The target is the S-adenosylmethionine sensor upstream of mTORC1, from Hexacorallia.

Target sequence: MADGERESTADTTHKKKKKKTTKKKPVTFTKPSIRKDEKLINKYHALKKLQEAVKKDSQLQSEKKAVKLNELNTKLEKLGGIDAYQEASRLGEKRYGGFNSAKWVLKQLKENGIHPDKDHKFRLLDVGALSCNYTKQKSWIDCTSIDLNPQNHMIMEADFLQIDCKASQYDIVVLSLVINFEGDPVKRGEMLKQCTKIIAKDGYLFVVLPLPCLMNSRFSSKELFLSMTQSLGFKRIAQHSSRRLYFVMFKNTGNVNFKSFPRKITRKGDGHNNFVIVL

Starting minibinder: MTEEELREFFDKVINRNVGFFGLSYEAQLIALLEVLTDEQLQILVDSGFTPKQIVKIFNDVMDSFYEEEE

Structure prediction before any mutation:
Amino acid sequence: MADGERESTADTTHKKKKKKTTKKKPVTFTKPSIRKDEKLINKYHALKKLQEAVKKDSQLQSEKKAVKLNELNTKLEKLGGIDAYQEASRLGEKRYGGFNSAKWVLKQLKENGIHPDKDHKFRLLDVGALSCNYTKQKSWIDCTSIDLNPQNHMIMEADFLQIDCKASQYDIVVLSLVINFEGDPVKRGEMLKQCTKIIAKDGYLFVVLPLPCLMNSRFSSKELFLSMTQSLGFKRIAQHSSRRLYFVMFKNTGNVNFKSFPRKITRKGDGHNNFVIVL
Amino acid sequence: MTEEELREFFDKVINRNVGFFGLSYEAQLIALLEVLTDEQLQILVDSGFTPKQIVKIFNDVMDSFYEEEE
Repeated sequence: MADGERESTADTTHKKKKKKTTKKKPVTFTKPSIRKDEKLINKYHALKKLQEAVKKDSQLQSEKKAVKLNELNTKLEKLGGIDAYQEASRLGEKRYGGFNSAKWVLKQLKENGIHPDKDHKFRLLDVGALSCNYTKQKSWIDCTSIDLNPQNHMIMEADFLQIDCKASQYDIVVLSLVINFEGDPVKRGEMLKQCTKIIAKDGYLFVVLPLPCLMNSRFSSKELFLSMTQSLGFKRIAQHSSRRLYFVMFKNTGNVNFKSFPRKITRKGDGHNNFVIVL
Repeated sequence: MTEEELREFFDKVINRNVGFFGLSYEAQLIALLEVLTDEQLQILVDSGFTPKQIVKIFNDVMDSFYEEEE
């Protein structure tokens, strides 16, 4: 039974225990055959989720959304239809393996003398958040969480490049796996420039990137990325690499020495990606 | 196709398409469908694995990228 028996797998947070079954199917789905109805309802939910994802893609013109939806649906059906989608849906909206950059961010803040302060909260912008990653620190961190397509009502729907934000409004900005999601190299550069505007002097920028963005790109490298951020006044304070992720903490010095960073080849051969930031 | 070969297939796709990282499991399946060529999709269809196995192995490969290393 896909509907009324679903138990929310809540992590550790309390909440009153919910008896599910009261969520009614739409009246249009009051069908005589229970088993056929479940398969049809599940297929409908998968198609609806796919349609919602296409509708929320901010980079598409409205005329092209129907073409993309049909293309995606055709590929999904070829792969195995609702069975393929149900395997992804089985894990829900959870991020991979419980990954959360906040642990590393908080560690670096502590190591750099950013401590709980009863009289002052640090203003933090968490970009591309799937969950509220800093609720345990609400006594000393004032966190704003944004995403283009939030699945949590506590997260504000916003485009980072279009946010209505004052200069120096934040002490800390976290770009965890968001620059790589943006497909336009120029917009990737604009994301970094936006950080120079909205982060207070002596504030911090945290970036998490897939390591292949820097180590397997035809057009990028770690040296180039760090030169780019340095030209914007971001001094590297700390870094860390896991197997496939690069973590870096910058301090906003306010000392901009702008340079142009056009697309240039850094690696040749097969098997590379094309990740690039154009400044 | 063996499971190891399928994992290598996904590793190559992921290394060439860095937009997968940071997505939910449902969103990463959509992202995979967006980047697969028709030829690559046919390779998966002809792999001998069920649809659920294919997506599970893809998810396992993606999860391995987030595993801690020192």

Every structure and outcome here comes from computation, and none from experiment.

## Mutant 1

We begin with Phe20Tyr + Ser24Thr + Phe65Leu + Glu69Asp, and predicted binding deteriorates sharply versus the starting design. In the binder's last helix, Leu65 still leans on the target's Arg244, but the shorter Asp69 loses glutamate's contact with the target's Ser242 and Arg243. The binder's Tyr20 and Thr24 only graze the surface. The whole pose moves, so we cannot blame one replacement. The starting design remains the current lead.

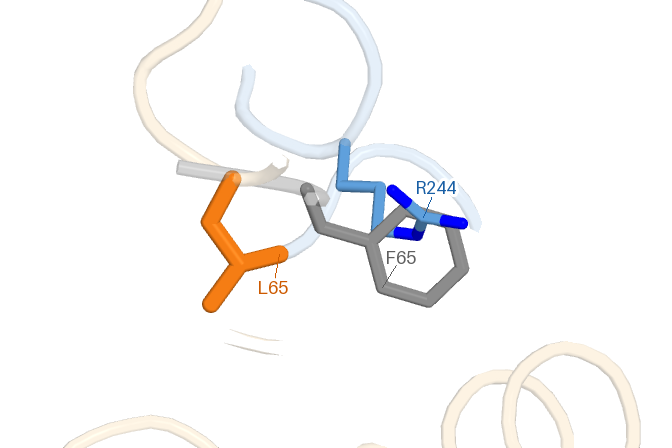
Phe65Leu beside the target's Arg244, with the old side chain gray, the new one orange and target residues blue. Throughout, dashed lines are the polar contacts of just the one model drawn; some don't hold up in repeat predictions, and the text doesn't count them.

## Mutant 2

Ser24Val + Glu26Ser + Asn59Ser is expected to weaken the complex. Glu26, in the binder's second helix, forms a salt bridge with the target's Lys49 and hydrogen bonds with its Tyr85 and Ser89. Serine, probably too short, keeps none of these. Binder positions 24 and 59 make only glancing contact before and after.

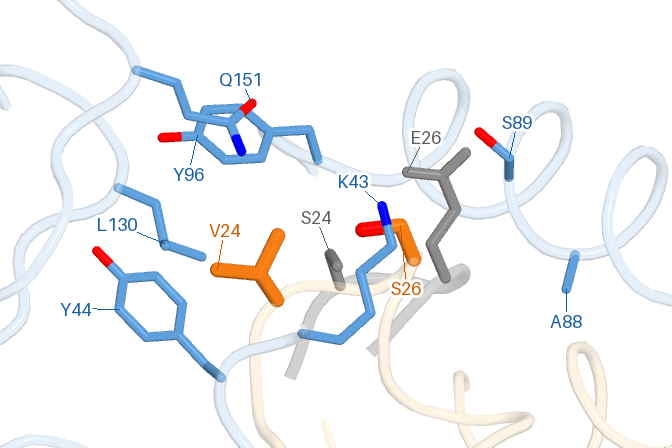
Glu26Ser and Ser24Val, with target residues including Ser89, Tyr96 and Leu130.

## Mutant 3

Against the current lead, Phe20Met + Leu23Ile + Glu26Tyr + Phe65Arg loses heavily on predicted affinity. No reliable pose emerges, so we have only the old contacts to go on. The binder's Leu23 rests on the target's Phe181, and Glu26 supplies the polar bonds we just saw. Arginine at 65 would put a positive charge beside the target's Arg244, a plausible liability.

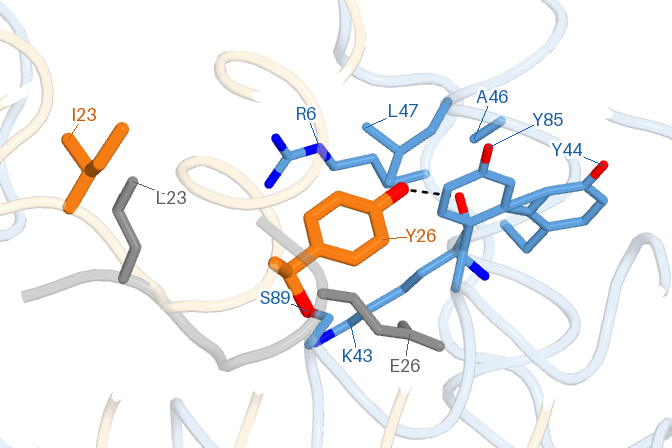
Glu26Tyr and Leu23Ile, with target residues including Tyr85 and Ser89.

## Mutant 4

The Ile30Val + Glu34Ala + Asp38Glu + Lys52Ser variant is predicted to lose a great deal of affinity. In the binder's second helix, Val30 no longer reaches the target's Ala53, and Ala34 gives up the salt bridge to its Lys68. Ser52 loses lysine's contact with the target's acidic Asp83 and Glu87. The binder's Glu38 does gain a salt bridge to the target's Lys78, but the pose shifts, and trimming three side chains seems to cost more.

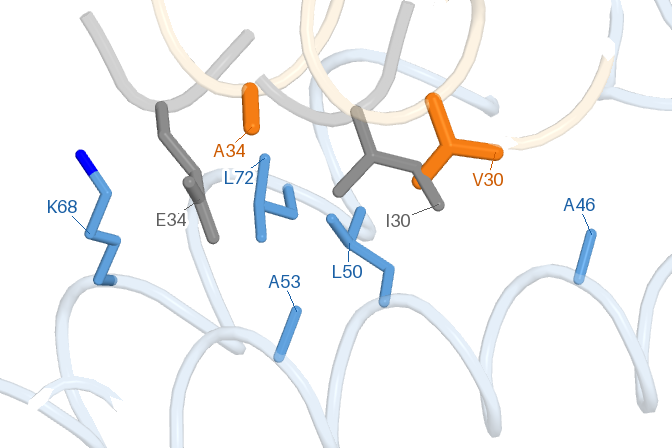
Glu34Ala and Ile30Val, with the target's Leu50, Ala53, Lys68 and Leu72.

## Mutant 5

With Gln28Asn + Asp63Glu + Ser64Val in place, the modelled binder underperforms the current lead. Yet Asn28 gains a hydrogen bond to the target's Tyr96, Glu63 settles against that same tyrosine, and Val64 meets the target's Arg243. All three positions had little or no contact before, so the contacts don't explain this loss.

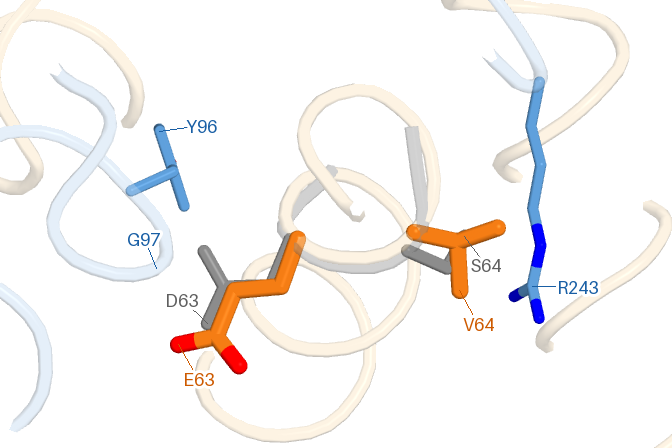
Asp63Glu and Ser64Val, with the target's Tyr96, Gly97 and Arg243.

## Mutant 6

The computed affinity of Glu26Gln + Asp38Asn + Met62Ile comes out far behind. The binder's Gln26 still lies against the target's Tyr85 and Ser89, but the hydrogen bonds are gone, as is the salt bridge to Lys49. Binder positions 38 and 62 hardly engage the target in either form. That suggests the carboxylate at 26 matters, although it is not tested alone.

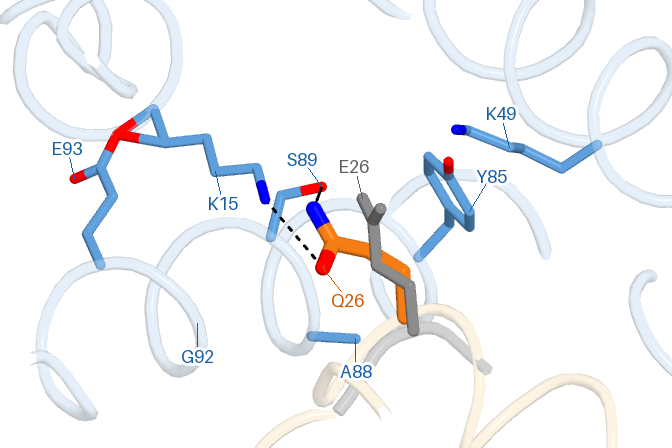
Glu26Gln, with the target's Lys49, Tyr85, Ser89 and Glu93.

## Mutant 7

With Phe21Ile + Tyr25Phe + Leu33Val + Phe65Trp, predicted binding improves over the current lead. In the binder's first loop, Ile21 keeps the target's Leu177 and Pro210 while letting go of Leu245. Phe25, lacking the hydroxyl, loses the hydrogen bond to the target's Gly97 backbone and sits on Ala88 and Leu91 instead of Leu91 and Tyr96.

The binder's Val33 loses a backbone hydrogen bond to the target's Lys75, but packs against Leu72 as well as Lys75 and Leu76. The larger ring of Trp65 spans the target's Arg244 and Pro212. A better nonpolar fit is a reasonable reading, with the credit shared. We carry all four replacements forward.

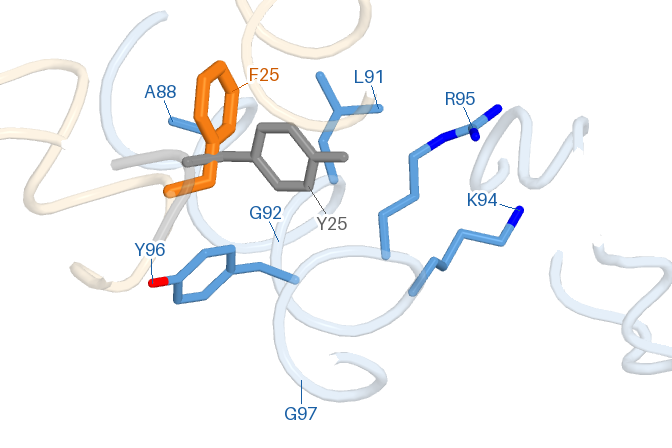
Tyr25Phe, with the target's Ala88, Leu91, Tyr96 and Gly97.

## Mutant 8

Val18Asp + Val45Ser + Tyr66Phe + Glu67Gln is expected to weaken the complex severely, and it yields no dependable pose. The binder's Val18 sits against the target's Cys213 and Phe275, a greasy spot likely to reject a charge. Gln67 cannot keep glutamate's salt bridge to the target's Arg243. As for the other binder positions, Val45 only brushes the target's Lys78, while Tyr66 lies against its Tyr96 and Phe99.

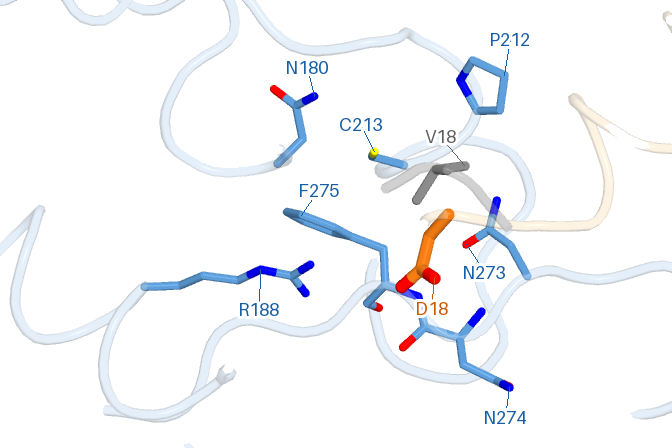
Val18Asp, with the target's Asn180, Pro212, Cys213 and Phe275.

## Mutant 9

Against the current lead, Ile21Ser + Leu36Val + Pro51Ile loses badly on predicted affinity, again without a trustworthy pose. Serine would remove the binder's nonpolar cover from the target's Leu177 and Pro210. The binder's Leu36 bonds through its backbone to the target's Lys75, and Pro51 nestles against the target's Leu79 and Gly80. Branched replacements might disturb the backbone at either place.

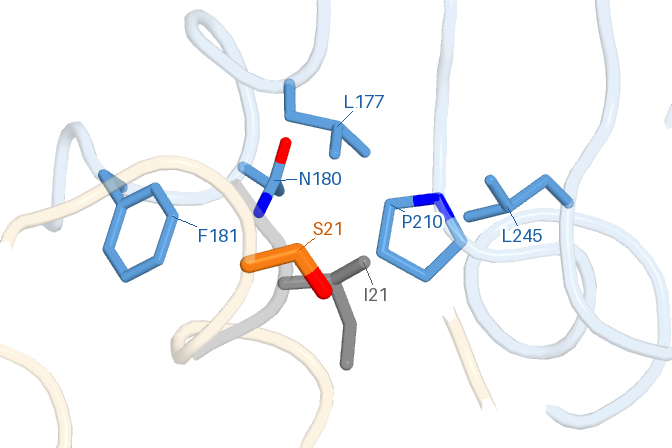
Ile21Ser, with the target's Leu177, Asn180 and Pro210.

## Mutant 10

The Asn15Tyr + Val55Ile + Trp65Phe variant is predicted to lose affinity. Where asparagine made only light contact, the binder's Tyr15 packs on the target's Pro212, Asn216 and Arg244 and adds hydrogen bonds. Ile55 keeps valine's target partners, Ala84, Glu87 and Ala88, and Phe65 keeps tryptophan's. Crowding at 55 or the smaller ring at 65 could matter, but the contacts leave the question open.

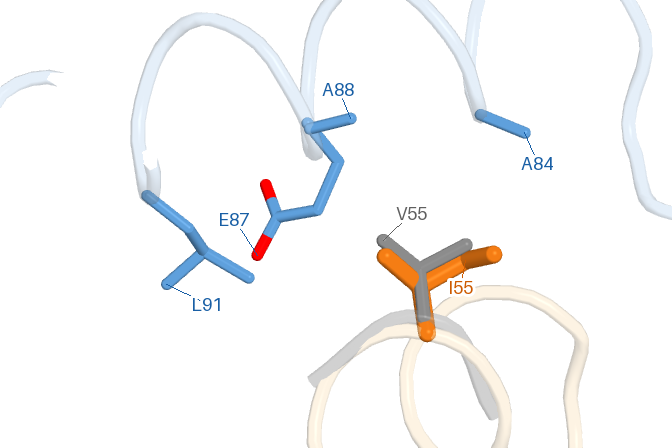
Val55Ile, with the target's Ala84, Glu87, Ala88 and Leu91.

## Mutant 11

With Val18Leu + Tyr66Phe + Glu67Leu in place, the modelled binder outperforms the current lead. Leu18 keeps its backbone hydrogen bond to the target's Asn180 and its contact with Cys213, and trades Phe275 for Pro210, Pro212 and Asn273. The binder's Phe66 holds the target's Tyr96 and Phe99 and adds Leu177 and Leu245. Leu67 gives up the salt bridge to the target's Arg243, so that bridge appears dispensable.

Mutant 8 also had Tyr66Phe and also lost that bridge, which makes its Asp18 a stronger suspect. Broader nonpolar packing probably explains the gain here, and all three replacements join the current lead.

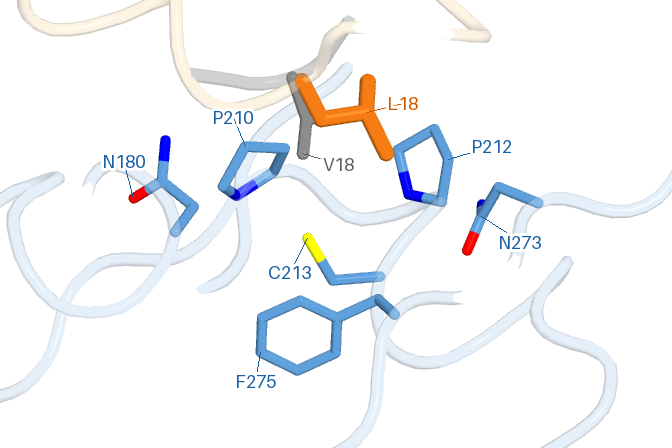
Val18Leu, with the target's Asn180, Pro210, Pro212 and Cys213.

## Mutant 12

The computed affinity of Leu23Ala + Leu41Ser + Val45Ala comes out behind. The binder's Ala23 retains both the backbone hydrogen bond to the target's Tyr96 and the contact with Phe181. The visible damage is in the binder's third helix. Leu41 covered the target's Lys75, Lys78 and Leu79, whereas serine merely skims Lys75, and Ala45 loses Lys78. Lysine's long carbon stem is a packing surface too, and uncovering it probably costs.

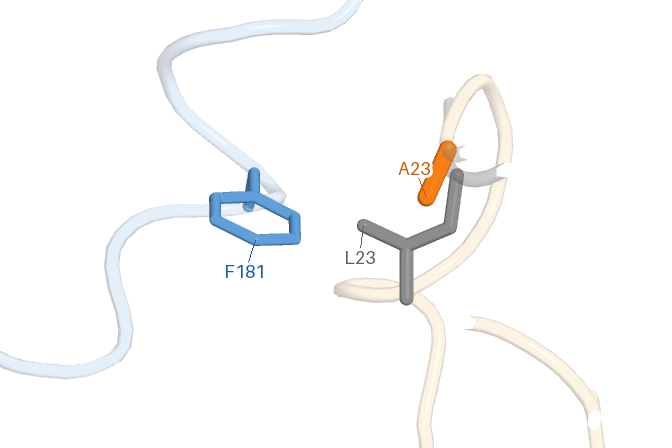
Leu23Ala beside the target's Phe181.

## Mutant 13

With Leu23Ile + Glu26Leu + Leu36Tyr + Ile54Val, predicted binding deteriorates steeply, and no convincing pose is found. Leucine would put a nonpolar group where the binder's Glu26 meets the target's Tyr85 and Ser89. Isoleucine at 23 and tyrosine at 36 might disturb loops whose backbones bond to the target's Tyr96 and Lys75. The binder's Ile54 has only a faint contact with the target's Leu79 to lose.

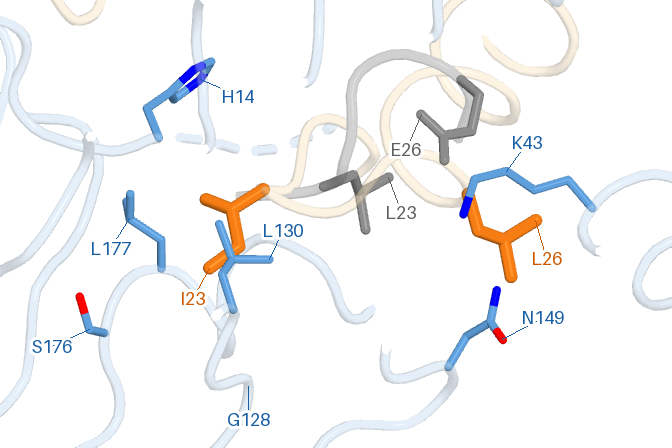
Leu23Ile and Glu26Leu, with target residues including Leu130 and Leu177.

## Mutant 14

Glu26Ile + Leu29Glu + Val55Met is expected to weaken the complex greatly, and it too has no credible pose. The binder's Leu29 and Val55 both cover the target's Ala84 and Ala88. Glutamate would bring a charge to that nonpolar face, and methionine may be too long for it. Binder position 26 also loses its carboxylate again.

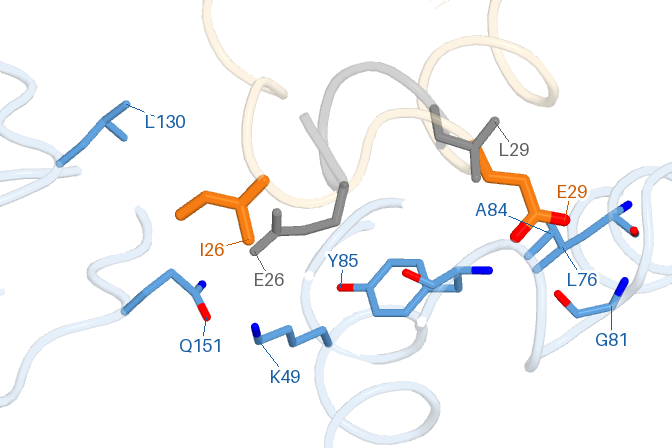
Glu26Ile and Leu29Glu, with the variant laid onto the current lead's pose near the target's Lys49, Ala84 and Tyr85.

## What this target wants

The best design is mutant 11, which carries Val18Leu + Phe21Ile + Tyr25Phe + Leu33Val + Phe65Trp + Tyr66Phe + Glu67Leu. It is predicted to bind better than the start, with a confidently modelled interface.

Final sequence: MTEEELREFFDKVINRNLGFIGLSFEAQLIALVEVLTDEQLQILVDSGFTPKQIVKIFNDVMDSWFLEEE

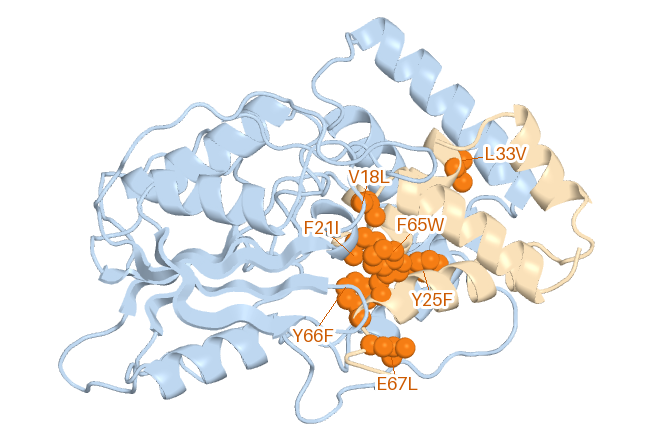
The final complex, with the target pale blue, the binder pale orange and the side chains that differ from the start as orange spheres.

The predictions favor nonpolar cover over two regions, bearing in mind that no replacement was tested alone. Around the target's Leu177, Pro210 and Pro212, they favor aliphatic side chains at binder positions 18 and 21 and aromatic ones at 65 and 66, with Leu23 nearby on the target's Phe181. Along the target's helices from Leu72 to Arg95, they favor the binder's Phe25, Leu29, Val33, Leu41, Val45 and Val55.

Among the binder's polar residues, they favor keeping Glu26. Every mutant that replaces it does worse, although its salt bridge is absent from the final model. Asp11 and Glu34 pair with the target's Arg244 and Lys68.

The predictions argue against charged or small polar side chains at binder positions 18, 21, 29 and 41, against enlarging Val55, and against replacing Leu23 or Leu36. They also warn against trusting an extra hydrogen bond or salt bridge, since several mutants gain one and still fall behind.